A methionine on an exposed helix marks this site on nucleoside 2-deoxyribosyltransferase from Alphaproteobacteria. Beside it lie small alanines and a second helix that mixes hydrophobic and acidic side chains. The binder is a nanobody, and both chains are numbered sequentially rather than by an antibody scheme. Every structure and binding effect here is a model's presumably sensible estimate, and none has been measured.

Target sequence: MRSIYLAGPDVFYPDGAQRLAAKADMVRAAGYLPIHAGVMAYPECDNRFATGCAISAVNELCLRGADILMANLTPLRGVGADTGTVFELAFMAALNRPIFGYTEDSRPHLQRIRDHYQADAMSDADGVLRSPDGLMVEHHDMTDNLMIDGAVSHRLGRILRPQFPDESPVDVFSRCLEIVIQKDDMVQRRLGKSYDTIPLPPANCP

Starting nanobody: QVQLQESGGGLVQAGGSLRLSCAASGSTSGIYIMGWYRQAPGKQREFVAISLGGATKYAGSVKGRFTISRDNAKNTVYLQMNSLEPEDTAVYYCNVVSTRGSYWGQGTQVTVSA

Predicted structure:
């Protein structure tokens, strides 16, 4: 039975346990083993820092054992995805495992930047697109940072956004799981290549 | 709560066909997955088929012989079982997953004689 690691900021929400339980029920009914923070037994240590490190270590062990990543890339405390989720995504990308993404934020990346600054990004004298604070804005018709969209797109997935303003978070997750099911044979083939070594990058960048 | 009513089980000879139905009633809003599991005597309940949106998934032992379909307007899922073999003999359970939880039917017996 293949496992799905459910990454995302869900645990931070007041209803996080309920959110994760609903997603886990769907994953289990689809014939996958769900792995998520809500069912992990985390150690308590002598202090908060040591406890945090122990939680991190447990999560890394769970990632090493997981076959598939489903990542909730909804922004947390800013315009980008939760940094813990991005770490977990990068971890699975290094293992070259299947990665599927979804978000509850319907906006493409450029619009998230515009909304954050309450202003358009403008080209400077050199043609570089910049936000009002002078930082460069990358714009590749993506949902998040190009490293995130790229990692997902190279590994069978994409970042699904809501199709309609009132599409529920569970509906977006459901559509992502539908894609995982549809690609089940491709997942199996990729997993046959993933367990022995971390693959080298292609000789030519695509 | 969601109530599930299964029908269509029975006795059939090897090579025959049966069609199972499962109708969901009650609090049926937010149903995502409808599917079928089976349990032979002395064995664990095993996955048979599921439907989520336009996607379907089958156990390897039934692929090509069984077809799952659903009618979302009636909250009903079907299992068309063709080319039945004696090893398909089991109690078949309907499963529904919604925003409120996972629900199981009472089961319907399918018996395939040689």
């Amino acid at each position: 039975m293949r496992s799905i690691y459910l990454a995302g900021p869900d645990v931070f929400y007041p209803d996080g346990a309920q959110r994760l339980a609903a997603k886990a029920d769907m994953v289990r009914a689809a014939g996958y083993l769900p792995i998520h923070a809500g069912v992990m037994a985390y150690p308590e240590c002598d202090n908060r820092f040591a406890t945090g490190c122990a939680i991190s270590a447990v999560n890394e062990l769970c990632l090493r054992g997981a076959d598939i990543l489903m990542a909730n890339l909804t922004p947390l405390r800013g315009v980008g995805a939760d940094t813990g989720t991005v770490f977990e995504l990068a971890f699975m990308a290094a293992l070259n495992r299947p990665i599927f993404g979804y978000t509850e934020d319907s906006r493409p990346h450029l619009q998230r930047i515009r909304d954050h600054y309450q202003a358009d990004a403008m080209s400077d004298a050199d043609g570089v697109l910049r936000s009002p604070d002078g930082l460069m804005v990358e714009h590749h018709d993506m949902t998040d940072n190009l490293m995130i969209d790229g990692a997902v797109s190279h590994r069978l997935g994409r970042i699904l956004r809501p199709q309609f303003p009132d599409e529920s978070p569970v509906d977006v997750f459901s559509r992502c799981l539908e894609i995982v099911i549809q690609k089940d044979d491709m997942v199996q083939r990729r997993l046959g290549k993933s367990y022995d070594t971390i693959p080298l990058p292609p000789a030519n960048c695509p | 709560q969601v109530q599930l009513q299964e029908s269509g089980g029975g006795l059939v000879q090897a090579g025959g066909s049966l069609r199972l139905s499962c109708a969901a009633s009650g609090s049926t809003s937010g149903i995502y997955i409808m599917g079928w599991y089976r349990q032979a005597p002395g064995k664990q309940r095993e996955f048979v088929a599921i439907s989520l949106g336009g996607a379907t998934k089958y156990a390897g032992s039934v692929k090509g012989r069984f077809t799952i379909s659903r009618d979302n307007a009636k909250n009903t899922v079907y299992l068309q079982m063709n080319s039945l073999e004696p090893e398909d003999t089991a109690v078949y359970y309907c499963n529904v997953v919604s925003t409120r939880g996972s629900y199981w039917g009472q089961g319907t017996q399918v018996t395939v004689s040689a």

Mutations always refer to the nanobody. Each mutant is made from, and compared with, the best design so far.

Problem. The nanobody's Tyr32, in CDR1, lies against the target's Met26, Val170, Asp171 and Ser174 and hydrogen-bonds to Asp171. What does p.Tyr32Arg do?

Solution. Predicted binding is about unchanged, and the starting design stays. Arginine keeps Met26 and forms a salt bridge with Asp171, but loses Val170 and Ser174. Elsewhere, the nanobody's Ile50 and Lys57 reach the target's Ile181 and Asp184, respectively. Gains and losses may cancel.

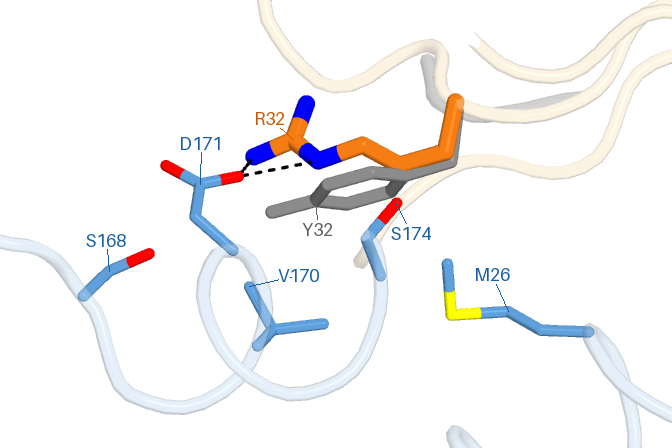
The p.Tyr32Arg mutation, with the old side chain gray, the new one orange and target residues, including Met26 and Asp171, blue. Throughout, dashed lines are the polar contacts of just the one model drawn; some don't hold up in repeat predictions, and the text doesn't count them.

Problem. The nanobody's Gly53 grazes the target's Glu178, its Asn95 grazes Ala29, and its Tyr32 covers Met26. What follows from combining p.Tyr32Ile, p.Gly53Val and p.Asn95Trp?

Solution. The predicted effect is strongly negative, with no reliable placement on the target. Losing the tyrosine or adding bulk at either small position could be responsible.

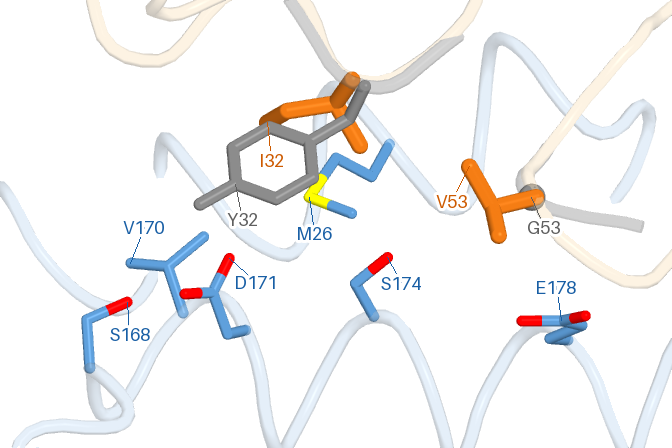
The p.Tyr32Ile and p.Gly53Val mutations, laid onto the earlier pose near target Met26, Asp171 and Glu178.

Problem. Gly53, in the nanobody's CDR2, has only that faint contact with the target's Glu178. How does p.Gly53Asn fare?

Solution. The prediction hardly moves, and the mutation is not kept. Asparagine hydrogen-bonds to the target's Ser174 and rests on Glu178, while the backbone of the nanobody's Gly54 loses its hydrogen bond to Glu178. This looks like an even trade.

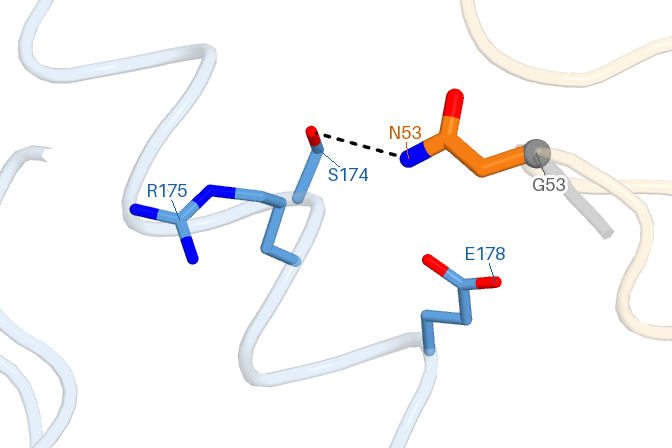
The p.Gly53Asn mutation beside target Ser174, Arg175 and Glu178.

Problem. Val97, in the nanobody's CDR3, sits against the target's Asp25, Met26 and Ala29. What happens with p.Val97Ile?

Solution. This mutant is a much poorer predicted binder, and its position is uncertain. Isoleucine adds just one carbon, which suggests little spare room against this helix.

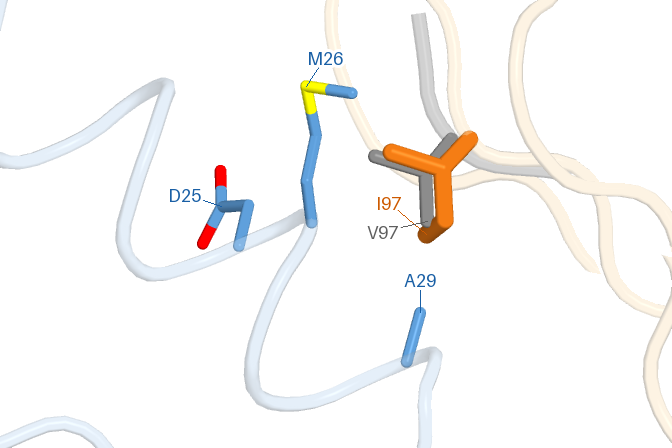
The p.Val97Ile mutation with target Asp25, Met26 and Ala29.

Problem. The nanobody's Asn95 only brushes the target's Ala29. What is the effect of p.Asn95Thr?

Solution. The predicted effect is positive, and this becomes the best design so far. Threonine makes no lasting target contact, but the nanobody's Phe47 now meets the target's Ala30, and its Lys57 meets Ile181. The benefit may be indirect, since threonine suits a beta strand and could steady the binding face.

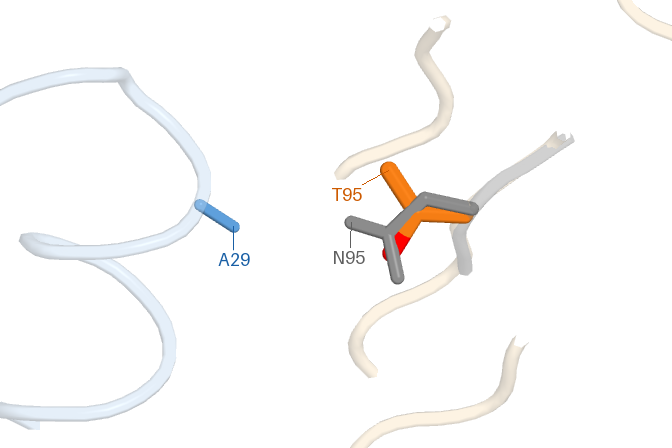
The p.Asn95Thr mutation near target Ala29.

Problem. The nanobody's Leu52, in CDR2, nestles among the target's Leu177, Glu178 and Ile181. What comes of p.Leu52Phe?

Solution. Predicted binding falls sharply, and no dependable pose emerges. A rigid ring probably fits poorly where leucine meets the helix.

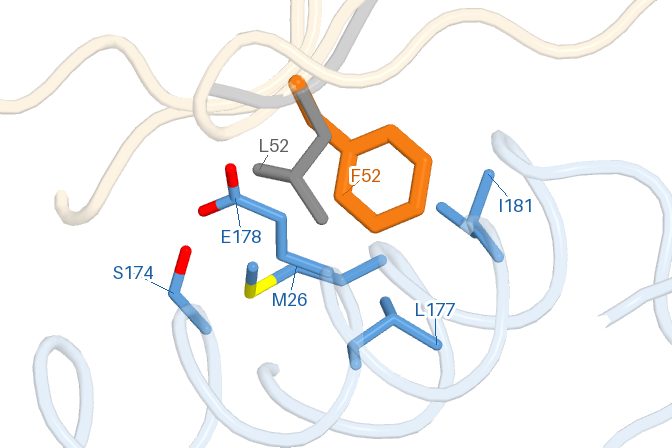
The p.Leu52Phe mutation, laid onto the earlier pose by target Leu177, Glu178 and Ile181.

Problem. The same leucine, touching the target's Leu177, Glu178 and Ile181, is shortened by p.Leu52Val. What is the result?

Solution. Again the predicted effect is strongly negative, without a credible pose. Valine may be too short and branch too near the backbone, so hydrophobicity alone seems insufficient.

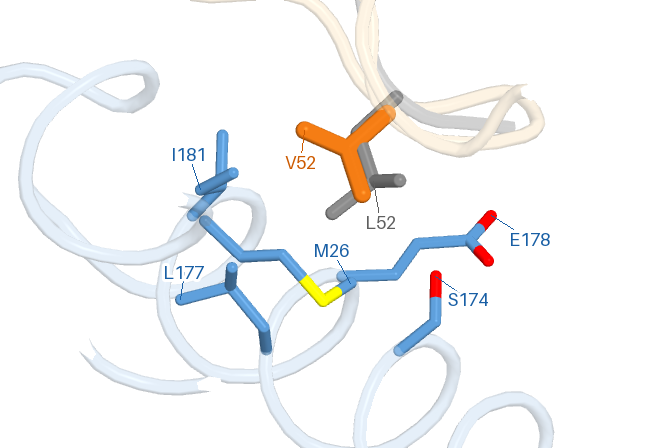
The p.Leu52Val mutation with target Leu177, Glu178 and Ile181.

Problem. The nanobody's Ile50 rests on the target's Ala30, its Thr56 skims Ile181, and its Tyr32 spans Met26 and Asp171. How do p.Tyr32Gln, p.Ile50Leu and p.Thr56Val perform together?

Solution. They give a far poorer predicted binder that cannot be placed with confidence. This mutant alone cannot show which mutation matters.

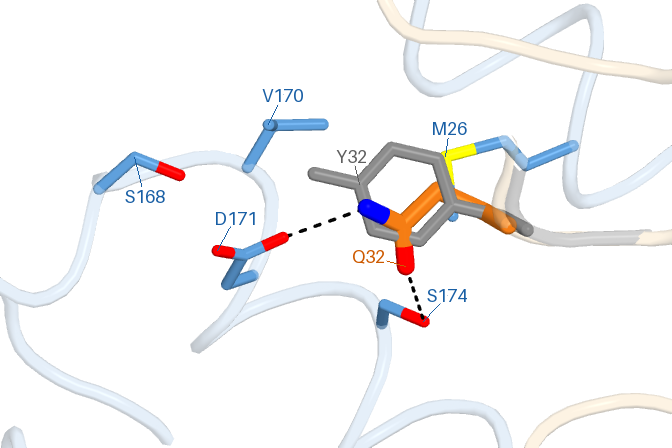
The p.Tyr32Gln mutation of this triple mutant, near target Met26, Asp171 and Ser174.

Problem. What does p.Tyr32Gln do alone, replacing the ring that touches the target's Met26, Val170, Asp171 and Ser174?

Solution. The predicted effect is strongly negative, so this mutation could account for much of the preceding loss. Glutamine still touches Met26 and hydrogen-bonds to Asp171 and Ser174, but leaves Val170. Hydrogen bonds apparently cannot replace the ring's broad packing.

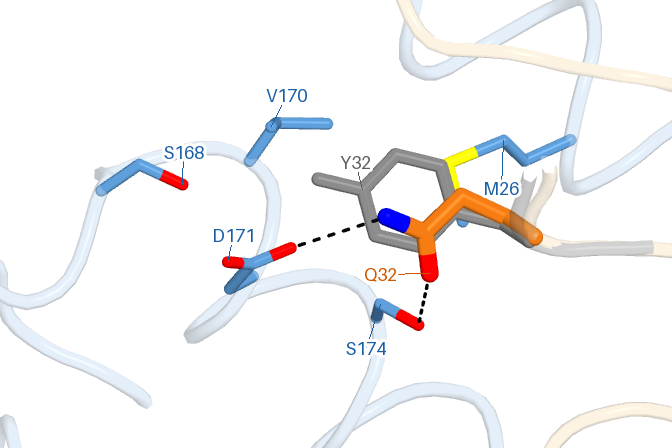
The p.Tyr32Gln mutation alone, with target Met26, Val170, Asp171 and Ser174.

Problem. The nanobody's Gly53 grazes the target's Glu178, and its Ala55 touches Ile181 and Gln182. Its Lys57 hydrogen-bonds to the Ala30 backbone and lies along the target's own Tyr32, Ile181 and Asp184. What follows from p.Gly53Ser, p.Ala55Gly and p.Lys57Arg?

Solution. The mutant is a much poorer predicted binder, with no trustworthy pose. Glycine at 55 removes a packing methyl group and could loosen the loop, though its share of the loss is unknown.

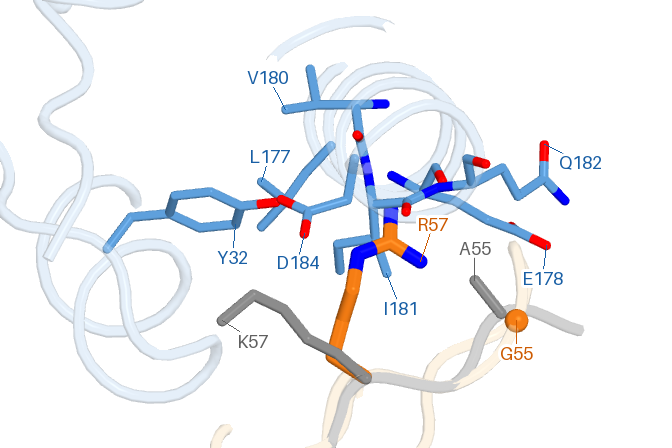
The p.Lys57Arg and p.Ala55Gly mutations, laid onto the earlier pose near target Tyr32, Ile181, Gln182 and Asp184.

Problem. The nanobody's Lys57 reaches from the target's Ala30 backbone to Asp184. What does p.Lys57Arg do by itself?

Solution. The predicted effect is strongly positive, making this the best design so far. Arginine hydrogen-bonds to the target's Ala30 and Gly31 backbones, both packs against and hydrogen-bonds to the target's Tyr32, and forms a salt bridge with Asp184. Its broad guanidinium group can serve several partners at once, apparently outweighing the like charge of the target's nearby Arg2. The preceding loss therefore points to the other two mutations or to the combination.

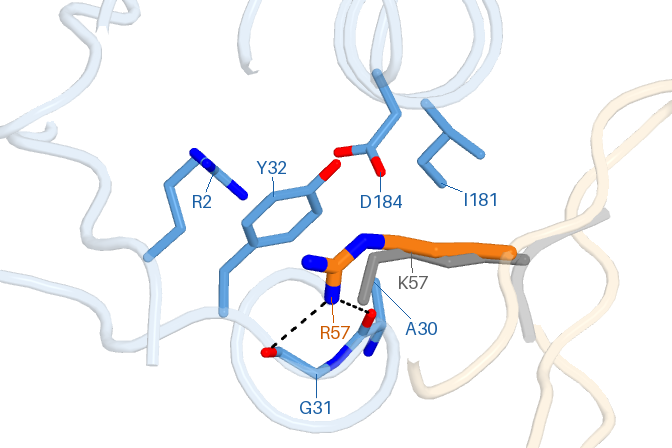
The p.Lys57Arg mutation among target Arg2, Ala30, Gly31, Tyr32 and Asp184.

Problem. The nanobody's Ala55 sits against the target's Glu178, Ile181 and Gln182. How does p.Ala55Tyr fare?

Solution. Predicted binding drops steeply, and the pose becomes unreliable. The loop probably runs too close to the helix to admit a ring.

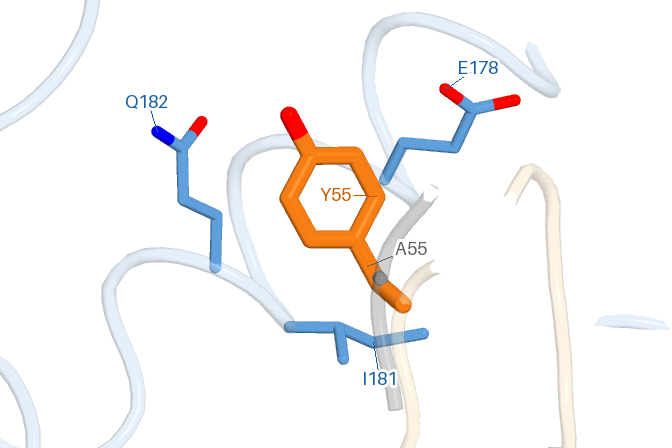
The p.Ala55Tyr mutation with target Glu178, Ile181 and Gln182.

Problem. The nanobody's Tyr32 still covers the target's Met26, Val170 and Ser174 and hydrogen-bonds to Asp171. What about p.Tyr32Lys?

Solution. This is a poorer predicted binder. Like arginine, lysine keeps Met26 and pairs with Asp171 while losing Val170 and Ser174. Charge may partly compensate for the ring. The contacts do not explain why arginine fared better, and it was tried in an earlier design.

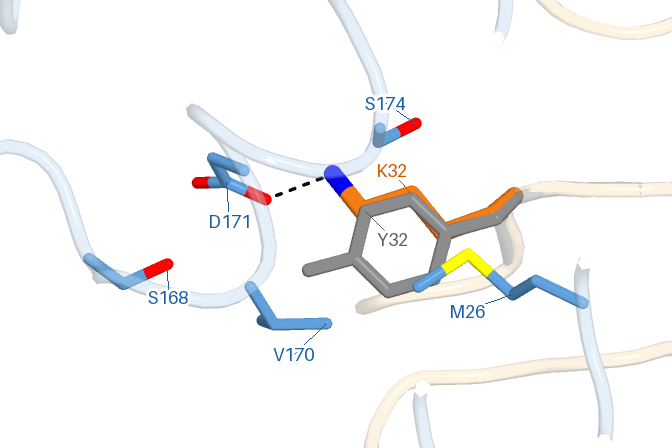
The p.Tyr32Lys mutation near target Met26, Val170 and Asp171.

Problem. Ile33, in the nanobody's CDR1, presses on the target's Met26 and Ala29. What is expected of p.Ile33Phe?

Solution. The predicted effect is strongly negative, leaving no convincing pose. The ring may crowd a surface that isoleucine fits closely.

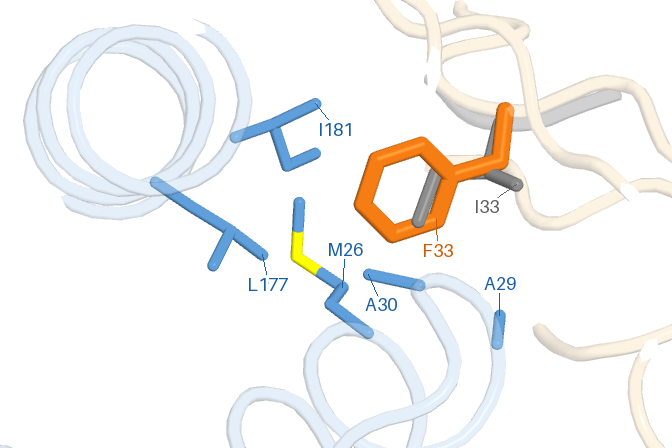
The p.Ile33Phe mutation beside target Met26, Ala29 and Ala30.

Problem. The nanobody's Leu52 retains its contacts with the target's Leu177, Glu178 and Ile181. What happens with its isomer, in p.Leu52Ile?

Solution. The mutant is a far poorer predicted binder and has no settled placement. Volume is conserved, so, together with phenylalanine and valine, this suggests that leucine's particular shape matters.

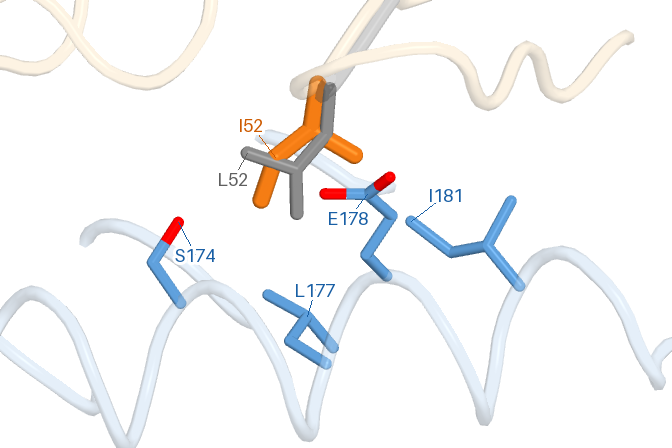
The p.Leu52Ile mutation with target Leu177, Glu178 and Ile181.

Problem. The nanobody's Gly53 grazes the target's Glu178, its Gly54 backbone hydrogen-bonds to that glutamate, and its Thr99 has no persistent target contact. What do p.Gly53Arg, p.Gly54Glu and p.Thr99Ser do together?

Solution. The predicted effect is positive, and all three enter the best design so far. Arg53 lies along the target's Ser174, Arg175 and Glu178, hydrogen-bonding to Ser174 and forming a salt bridge with Glu178 despite the like charge of Arg175. Glu54 preserves the backbone hydrogen bond, and Ser99 makes no steady contact. Arg53 is a plausible contributor, but no mutant isolates it.

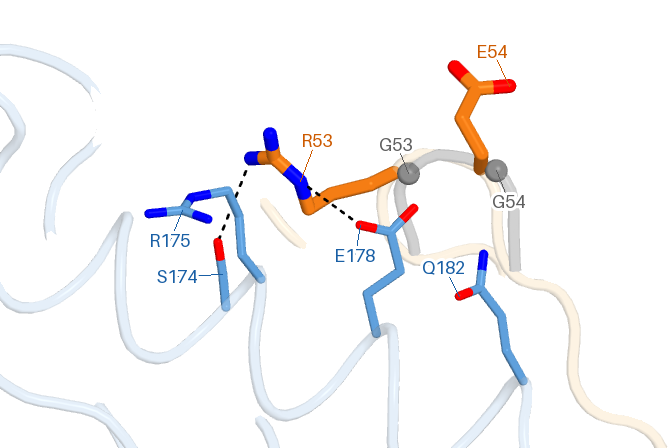
The p.Gly53Arg and p.Gly54Glu mutations by target Ser174, Arg175 and Glu178.

Problem. The nanobody's Tyr32 and Ile33 share the target's Met26, while its Ala55 touches Glu178, Ile181 and Gln182. What results from p.Tyr32Met, p.Ile33Trp and p.Ala55Gln?

Solution. Predicted binding is much weaker, and the model finds no firm pose. A lost ring and added bulk at two close contacts each echo earlier losses, but their effects cannot be separated.

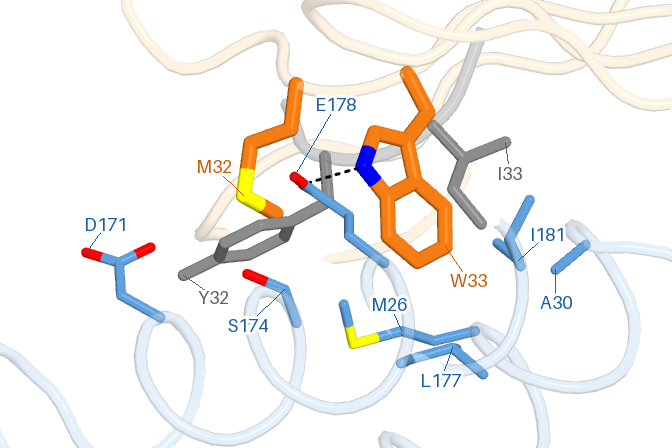
The p.Ile33Trp and p.Tyr32Met mutations near target Met26, Ala30 and Asp171.

Problem. The nanobody's Ile33 touches the target's Met26 and Ala29, its Ala55 meets the helix at Ile181, and its Arg57 links Ala30, Gly31, Tyr32 and Asp184. How do p.Ile33Val, p.Ala55Asn and p.Arg57Ile fare?

Solution. The predicted effect is strongly negative, with the pose in doubt. Isoleucine cannot supply arginine's side-chain hydrogen bonds or salt bridge, though the other mutations may also contribute.

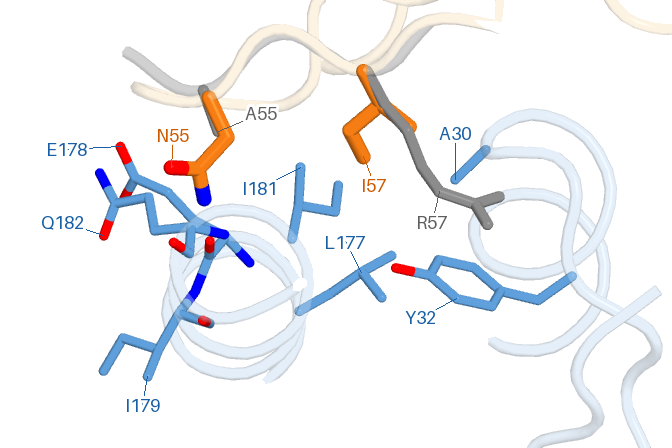
The p.Arg57Ile and p.Ala55Asn mutations, laid onto the earlier pose near target Ala30, Tyr32 and Ile181.

The best design overall carries p.Gly53Arg, p.Gly54Glu, p.Asn95Thr, p.Lys57Arg and p.Thr99Ser. It is a far better predicted binder than the start, with a confidently modelled interface.

Final nanobody: QVQLQESGGGLVQAGGSLRLSCAASGSTSGIYIMGWYRQAPGKQREFVAISLREATRYAGSVKGRFTISRDNAKNTVYLQMNSLEPEDTAVYYCTVVSSRGSYWGQGTQVTVSA

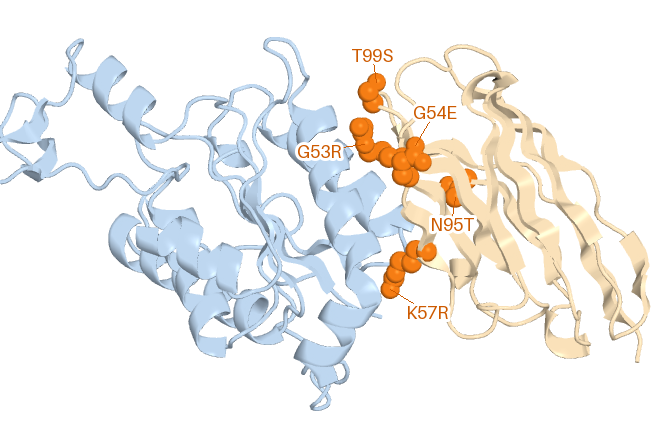
The final complex, with the target pale blue, the nanobody pale orange and side chains that differ from the start as orange spheres.

The predictions favor a closely fitted hydrophobic center. Around the target's Met26, that means the nanobody's Tyr32, which also hydrogen-bonds to Asp171, along with Ile33 and Val97. Against the target's Leu177, Glu178 and Ile181, it means leucine at nanobody position 52 and a small alanine at 55. The nanobody's Tyr37, Phe47 and Ile50 complete the modelled contact along the target's Arg28 to Gly31.

At the rim, the predictions favor long, positive side chains facing acidic ones. The nanobody's Arg57, which joins the target's Asp184 to backbone groups at Ala30 and Gly31, has the clearest support. Its Arg53 pairs with Glu178, though it was tested only alongside other mutations, and its unchanged Lys63 pairs with Asp185. Threonine at 95 is favored without a steady contact of its own.

The predictions argue against added bulk at nanobody positions 33, 55 and 97, against even conservative replacements of Leu52, and against trading the nanobody's Tyr32 ring for glutamine or lysine.